# Side-chain replacements in a minibinder against a cyanobacterial nuclease

The binder covers a largely helical, positively charged surface of a micrococcal nuclease-like nuclease from Cyanophyceae, where arginine and lysine lie beside exposed nonpolar side chains. All structures and effects on binding described here are computed, not measured.

Target sequence: MARILIFAGLSILLFSLQSPAWADLNAKVVSIGDGDTITVQQGNAKTTVRLACIDAAEMKQGNWGAQSKRQLQSFLPIGQTVRIRDVEKDKYGRLVGEIFVGNKSINLEMVNAGEAVVYRQYLSACPDNQRQYLNAERWAKAEKRGFWNQANPVMPWDFRHGKSTTTPRTQPQQQFPACVNSDCDCKDFSSREEAEAVFRAFPGDPFRLDGDRDGIPCESLR

Starting binder, 90 residues: NKLEELEKIEKELEEIKEKYKKEFEEQMEEIDELYEILNKLKKLVGEDEEVNKLFEELKKIDDKEAEEYFKKKRLINKMLRKVEKLKKKV

Structure prediction before any mutation:
């Protein structure tokens, strides 16, 4: 029986010695916590993964956190096999990594959709894609995609630290009907303009506001 | 004739648009290099309040330059759409 423990210890040692610096993890998506955090399973082990290089709106940041989470759920259905480029573990044991489906970085796709912002001081964690992240964010912001469809976006890191509370808040903020938290129908909007704002803010038309798929939501509204 | 003048104007607008795009790409490459340098500094010193403030300052420059380019691009696109409408009336 002492030899079994020695072999288990040796296996741990061999595993540690065989982990390359760029080692990829293959795992299945178990849950989506928010727009930058998922739980995956590899064998019997569950691990929380923080998406490297990006930050998503907090769940308490109005509707923006929920919107970001829904976008990530669309990219990563439960049971989806992903490849995670292991960057580091944080002090809580979470992996901080870049998530791939095929050759597509899901972290980068969240920025392309405007549902995550770039964490510039952490871009070295995504060395192959650094400039792609920066350009994706510049374009998403210019096109007012997702999170960027608001007048004065508060960065998620500023929201977490309360720094945003010192700026003037006399400007109107983009407000969405409460239905965005469950299911919107065209009757939930008072105008086509309001429906178009929701349509633009939620990529993929999750509420099916554009039934004929011509790019014009709720055509019967004024 | 009016069509020839409109086509000349269209060509000039396209040339200016391309010039702005090239200038923007070069400017963004320079800003991207500064981010790479700041990340090297962060790797050397770890979490540092002054380095974090430099990231914030660079982001303000990045945002300002990108906004200026995209405003100009939108204006030129509006002008090109007007020229296209006028060409259809000739």
């Amino acid at each position: 029986m002492a030899r079994i423990l020695i072999f288990a210890g040796l296996s741990i040692l061999l595993f540690s010695l065989q982990s390359p610096a760029w080692a990829d993890l293959n795992a299945k998506v178990v849950s989506i916590g928010d727009g930058d955090t998922i739980t995956v399973q590899q064998g019997n082990a569950k691990t929380t993964v923080r998406l490297a290089c990006i930050d998503a709106a907090e769940m308490k940041q109005g509707n923006w956190g929920a919107q970001s989470k829904r976008q990530l759920q669309s990219f990563l259905p439960i049971g989806q096999t992903v490849r995670i480029r292991d960057v580091e573990k944080d002090k809580y044991g979470r992996l901080v990594g870049e998530i791939f489906v095929g050759n597509k970085s899901i972290n980068l796709e969240m920025v392309n959709a405007g549902e995550a912002v770039v964490y510039r001081q952490y871009l070295s964690a995504c060395p192959d894609n650094q400039r792609q992240y920066l350009n994706a964010e510049r374009w998403a912001k210019a096109e007012k995609r997702g999170f960027w469809n608001q007048a004065n976006p508060v960065m998620p890191w500023d929201f977490r630290h309360g720094k945003s509370t010192t700026t003037p808040r006399t400007q109107p903020q983009q407000q969405f009907p409460a239905c965005v938290n469950s299911d919107c129908d065209c009757k939930d909007f008072s105008s086509r303009e309001e429906a178009e704002a929701v349509f633009r803010a939620f990529p993929g038309d999750p509420f099916r506001l554009d039934g004929d798929r011509d790019g014009i939501p709720c055509e019967s509204l004024r | 004739n009016k069509l020839e003048e409109l086509e000349k104007i269209e060509k000039e607008l396209e040339e200016i648009k391309e010039k702005y795009k090239k200038e923007f790409e070069e400017q963004m490459e320079e800003i991207d290099e500064l981010y790479e340098i700041l990340n090297k500094l962060k790797k050397l010193v770890g979490e540092d309040e002054e380095v974090n403030k430099l990231f914030e300052e660079l982001k303000k420059i990045d945002d300002k330059e990108a906004e200026e380019y995209f405003k100009k691009k939108r204006l030129i696109n509006k002008m090109l759409r007007k020229v296209e409408k006028l060409k259809k009336k000739v």

At the outset, helix 1 of the binder faces target R120, R131, L134 and R138, while helix 2 runs past R120, R138, W139, K141 and A142. Each step alters the current lead, initially the starting binder, and is compared with it.

## Step 1: E29Q/D63G

E29Q/D63G is predicted to be very harmful. In the lead, binder E29 grazes target R131 from helix 1, and D63 forms a salt bridge with target K141 from helix 2. The variant has no reliable docked position. Both replacements remove negative charge opposite a basic surface, and glycine may also loosen the helix.

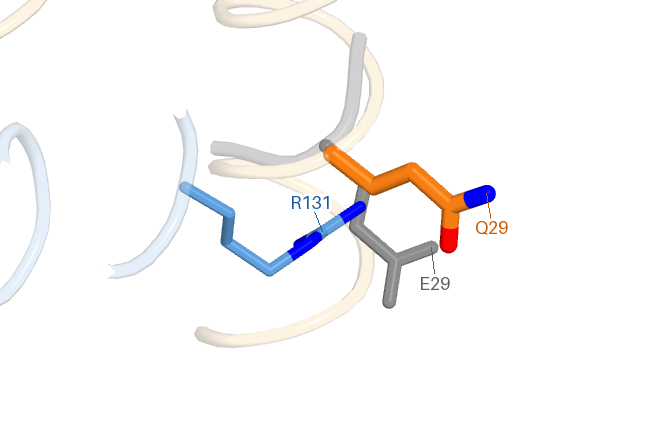
E29Q beside target R131, with the old side chain in gray, the new one in orange and target residues in blue. Only one of the repeated predictions is pictured each time, with dashes for its possible hydrogen bonds; the description keeps to bonds found in a majority of the models.

## Step 2: D32E/E33N

With D32E/E33N, the binder is predicted to bind more weakly. On helix 1, D32 rests against target R131 and L134 and pairs with R138, while E33 only brushes R131. The variant cannot be placed with confidence. Glutamate keeps the charge at position 32 but may be too long, and the charge lost at 33 could also matter.

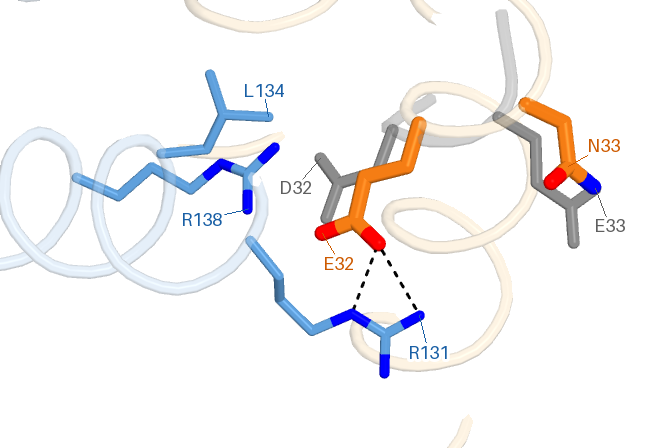
D32E and E33N with target R131, L134 and R138.

## Step 3: F55E/K59H/D62T

F55E/K59H/D62T is predicted to weaken binding greatly. All three helix 2 residues meet target R120: F55 and K59 lie against it, the lysine despite their like charges, and D62 forms salt bridges with it and R138. No dependable complex emerges. Losing the aromatic ring and the D62 charge plausibly outweighs any relief of repulsion.

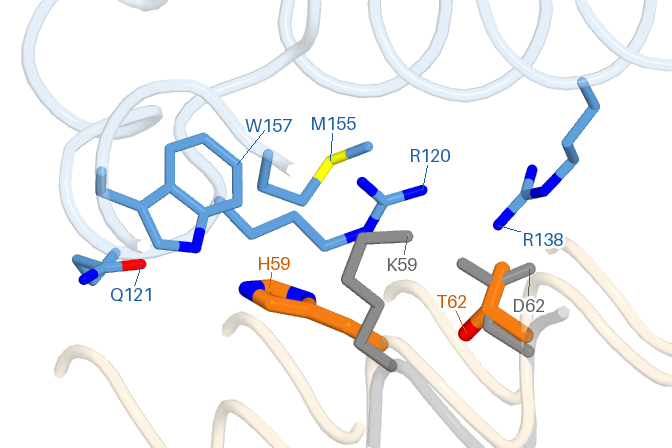
K59H and D62T, overlaid on the lead's pose, with target R120, Q121, R138, M155 and W157.

## Step 4: Y35L/E36M/F55H

The prediction for Y35L/E36M/F55H is much weaker binding. Binder Y35 hydrogen-bonds to target R120 and leans on it and L134, E36 pairs with R131, and F55 covers R120 and Q121. The variant's placement is uncertain. Leucine lacks the hydroxyl, methionine the charge and histidine some of the nonpolar surface, so any of them could contribute.

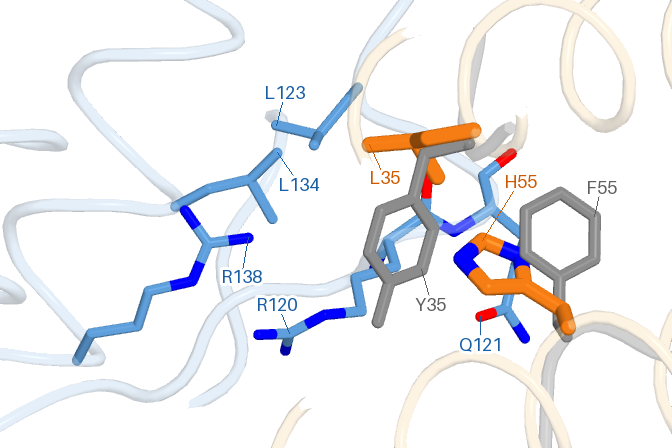
Y35L and F55H, overlaid on the lead's pose, with target R120, Q121, L123, L134 and R138.

## Step 5: R74L

R74L alone is predicted to be very harmful. The arginine, on binder helix 2, makes only marginal contact with target A142, yet the leucine variant has no well-defined binding mode. The contacts do not explain so large an effect.

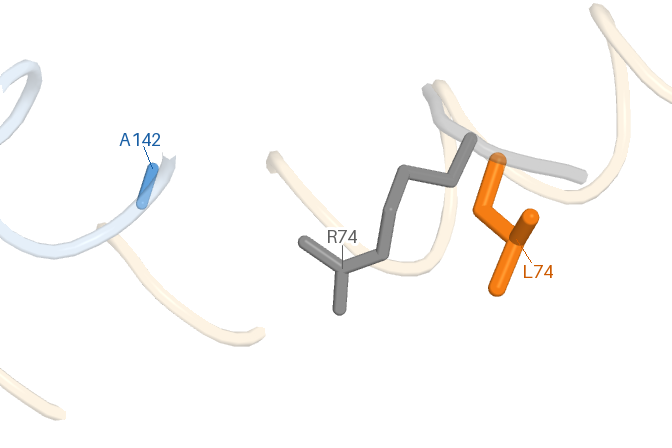
R74L, overlaid on the lead's pose, with target A142.

## Step 6: M28W/F70M/R74W

M28W/F70M/R74W is expected to bind far more weakly. Binder M28 lies along target R138, F70 sits on W139 and A142, and R74 is peripheral. Docking is again unresolved. Tryptophan may be too bulky where flexible methionine fits, but its effect cannot be separated from the other replacements.

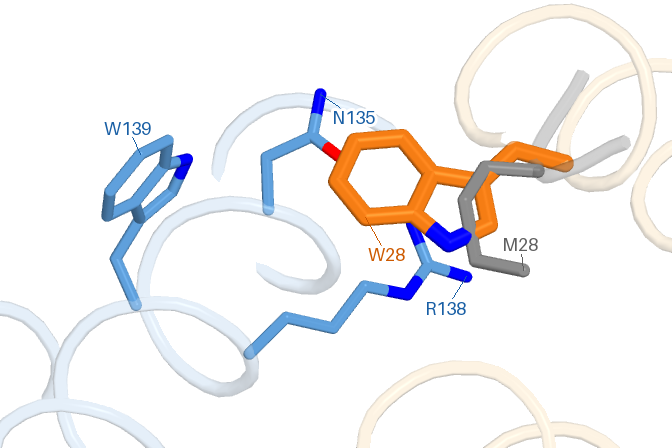
M28W, overlaid on the lead's pose, with target N135, R138 and W139.

## Step 7: F55L/D62M/F70E

A large loss of binding is predicted for F55L/D62M/F70E. Helix 2 gives up the rings that cover target R120 and W139, together with the carboxylate that engages R120 and R138. No convincing arrangement remains, perhaps because position 62 loses its charge while position 70 brings one to a nonpolar patch. The starting binder is still the lead.

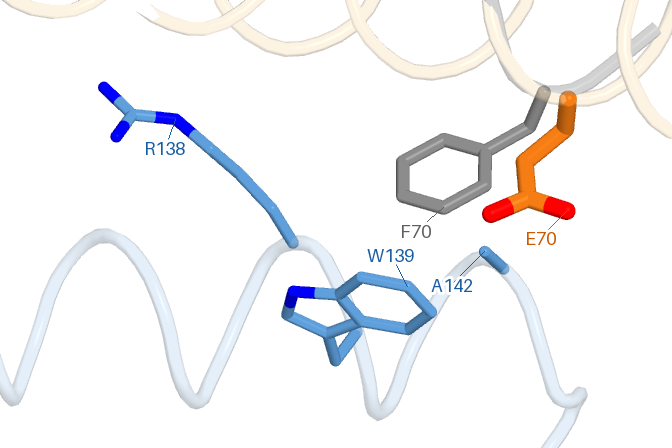
F70E, overlaid on the lead's pose, with target R138, W139 and A142.

## Step 8: D32N

D32N is predicted to be helpful and becomes the current lead. The asparagine still rests on target R131 and L134, but trades the R138 salt bridge for hydrogen bonds to N135 and R138. An amide can both donate and accept hydrogen bonds, which may suit these neighbors better than a carboxylate.

The binder also shifts. K21 and F24 reach target W139, F24 meets A142, F70 leaves W139, and K59 moves away from the like charge of R120.

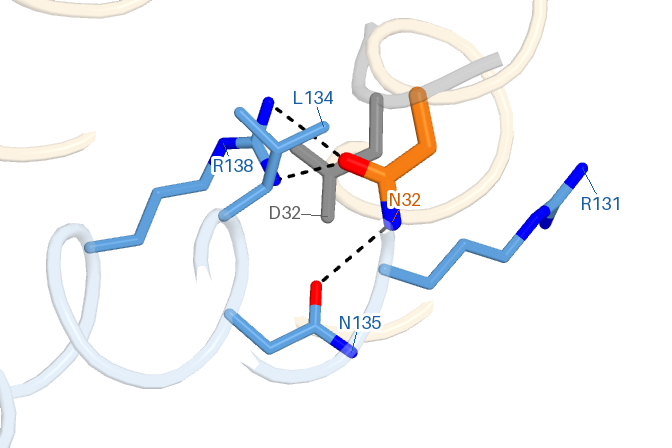
D32N with target R131, L134, N135 and R138, the previous binder overlaid on the new pose.

## Step 9: E29L/Y35I

E29L/Y35I is predicted to bind much more weakly. In the current lead, binder E29 forms a salt bridge with target R131, and Y35 retains its hydrogen bond to R120. The variant yields no trustworthy complex. Aliphatic side chains can supply neither interaction, which probably accounts for the loss.

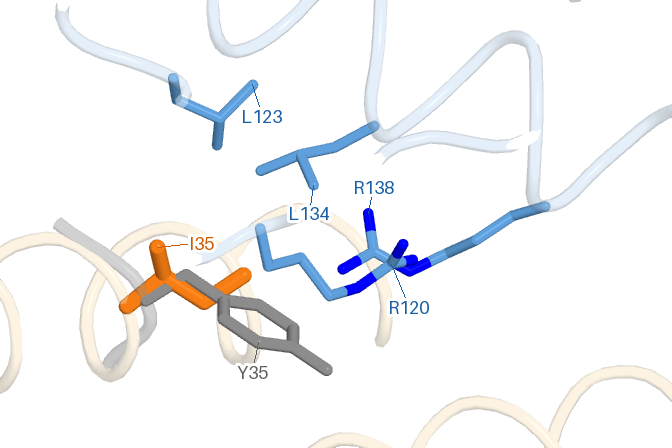
Y35I, overlaid on the lead's pose, with target R120, L123, L134 and R138.

## Step 10: N39D/K71Y

Tighter binding is predicted for N39D/K71Y, and both replacements are kept. On helix 1, N39 only skims target R120, Q121 and L123, whereas D39 forms a salt bridge with R120. Position 71, on helix 2, has no persistent contact before or after.

The pose moves again: binder E29 gains a hydrogen bond to target N135 and K73 pairs with E143, while Y35 loses its hydrogen bond to R120. The new charge at 39 is a plausible cause of the gain, but it is not isolated.

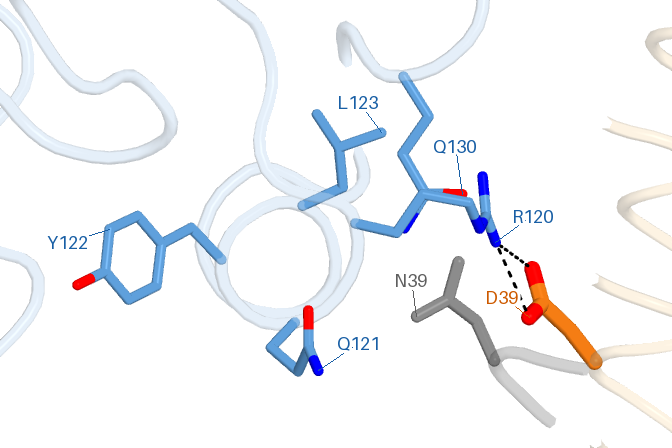
N39D with target R120, Q121, Y122, L123 and Q130.

## Step 11: D39Q/R81K

D39Q/R81K is predicted to be harmful. Binder Q39 exchanges the salt bridge with target R120 for a hydrogen bond to its backbone. On helix 2, R81 has no lasting partner and K81 just reaches target D183. Y35 recovers its contacts with R120 and L134, apparently without making up for the lost charge pair.

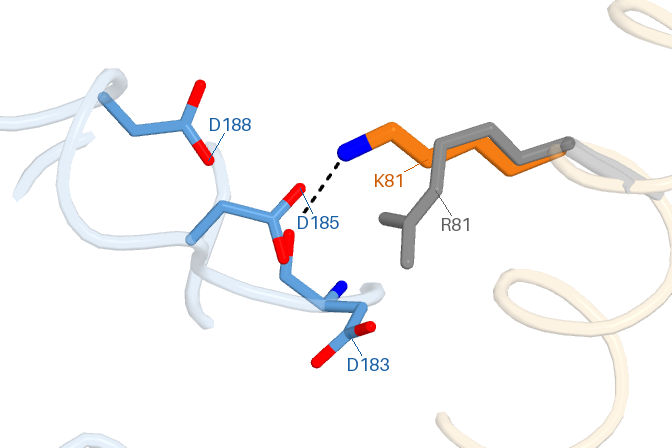
R81K with target D183, D185 and D188, the previous binder overlaid on the new pose.

## Step 12: M28G/A66I/R81K

The M28G/A66I/R81K variant is predicted to bind more weakly. Binder M28 spans target N135, R138 and W139, a surface that glycine leaves almost bare. On helix 2, I66 extends the alanine's contact with A142 to R138 and K141, while position 81 stays unengaged. Binder N32 also loses its hydrogen bond to R138. Removing the methionine seems the likeliest cause.

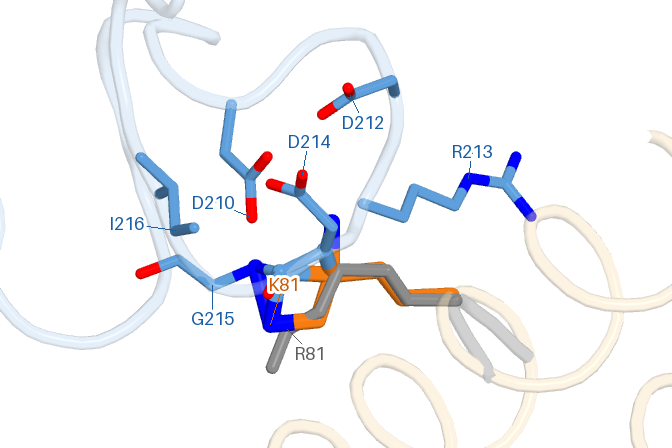
R81K with target D210, D212, R213, D214, G215 and I216, the previous binder overlaid on the new pose.

## Step 13: A66I

On its own, A66I is predicted to be helpful, and it is carried forward. Alanine touches only target A142, whereas isoleucine also lies against R138 and K141, probably using the nonpolar stems of these long side chains. Binder F24 leaves R138 and F70 leaves A142. The gain suggests that the loss in step 12 arose from the accompanying replacements.

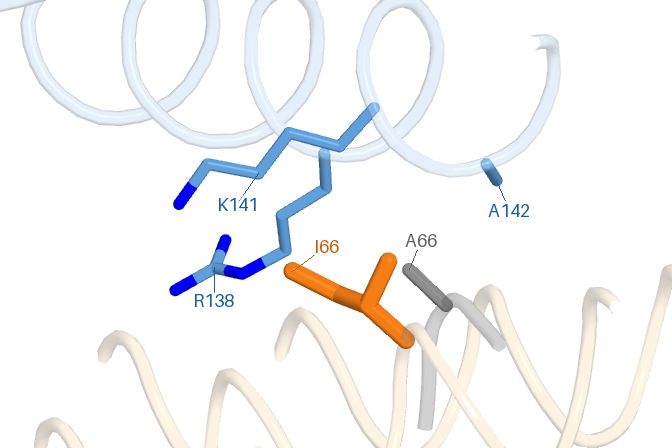
A66I with target R138, K141 and A142.

## Step 14: N32D

N32D, which restores the starting residue, is predicted to be very harmful. Binder N32 lies against target R131 and hydrogen-bonds to N135 and R138, and with aspartate the complex is no longer confidently modelled. Together with step 8, this points to a preference for the neutral amide, despite the nearby arginines.

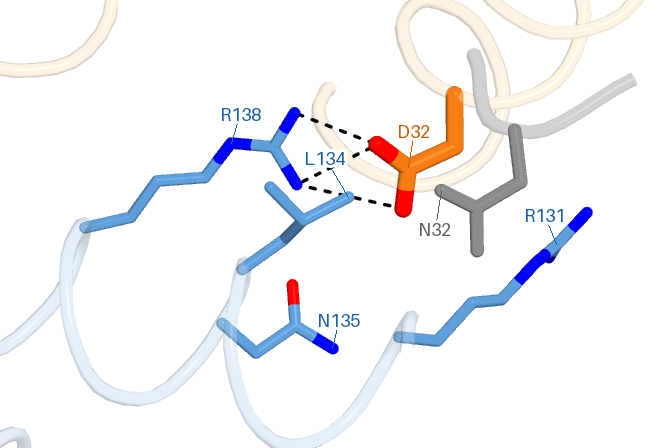
N32D with target R131, L134, N135 and R138.

## Step 15: E29N/D39N/K78R

Binding is predicted to be much weaker with E29N/D39N/K78R. Binder N29 loses the salt bridge with target R131 and keeps only a faint contact with N135. N39 bonds to the backbone of R120 instead of pairing with its charge. On helix 2, K78 sits near the like-charged target R213, whereas R78 finds no steady partner. Neutralizing the acids probably dominates the result.

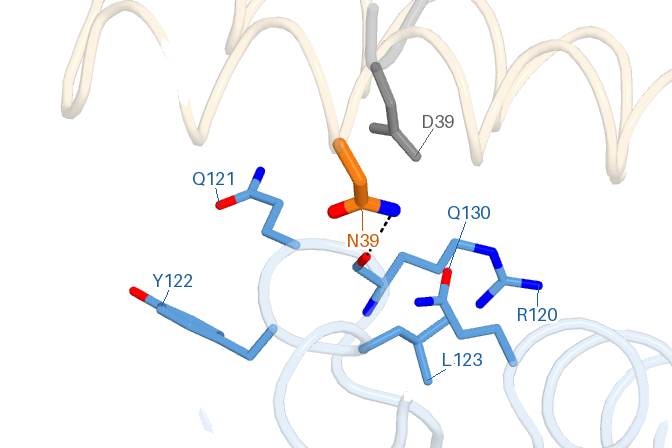
D39N with target R120, Q121, Y122, L123 and Q130.

## Step 16: R74I/K78R/R81K

R74I/K78R/R81K is predicted to bind more tightly and becomes the lead. Binder R74 has no stable contact, but I74 nestles against target N181, S182, P206 and F207. Positions 78 and 81 previously sat near target arginines. Now R78 lies against D183 and R208, despite the latter's like charge, and K81 forms salt bridges with D183 and D185. Binder Y71 also engages P203 and P206, and K73 hydrogen-bonds to N181.

Helix 2 thus gains a further patch of the target. R78 and K81 each appeared in weaker variants, and leucine at 74 fared badly in the starting binder, so the benefit may depend on the combination and the shifted pose.

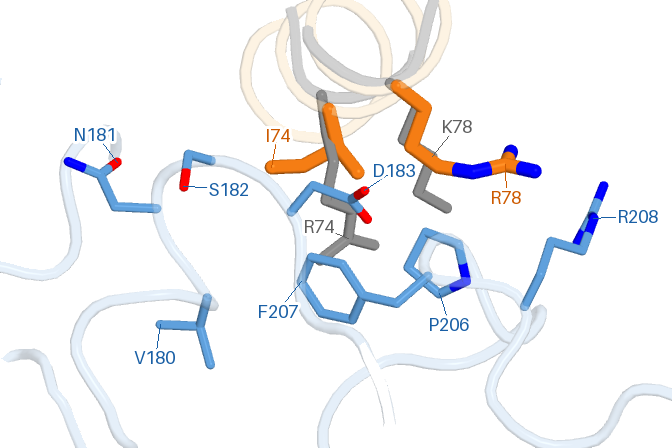
R74I and K78R with target V180, N181, S182, D183, P206, F207 and R208, the previous binder overlaid on the new pose.

## The resulting design

The best design overall carries D32N/N39D/A66I/K71Y/R74I/K78R/R81K. Its interface is confidently modelled, and it is predicted to bind far more tightly than the starting binder.

Final sequence: NKLEELEKIEKELEEIKEKYKKEFEEQMEEINELYEILDKLKKLVGEDEEVNKLFEELKKIDDKEIEEYFYKKILINRMLKKVEKLKKKV

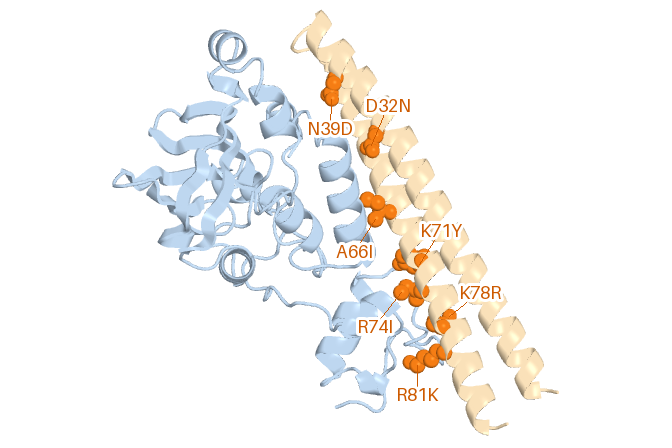
The final complex, with the target in pale blue, the binder in pale orange and side chains that differ from the start as orange spheres.

## What this target wants from a binder

On the basic helical surface, the predictions favor acids at binder positions 29 and 36 for target R131, at 62 for R138 and at 63 for K141, with a neutral amide at 32 for N135 and R138. Aspartate at 39 is favored in the intermediate designs, although its salt bridge with R120 is absent from the final interface.

Nonpolar contact comes from binder F24, M28 and Y69 around target W139, from Y35 against R120, and from I66 across R138, K141 and A142. Further along helix 2, the favored design places F70 on target K144, V180 and F202, Y71 and I74 around P206, and K81 opposite the acidic D183 and D185.

The predictions argue against an acid at 32 and alanine at 66. They also disfavor removing the interface acids, replacing Y35 with an aliphatic residue, or putting glycine or tryptophan at 28, although those replacements appear only in combinations.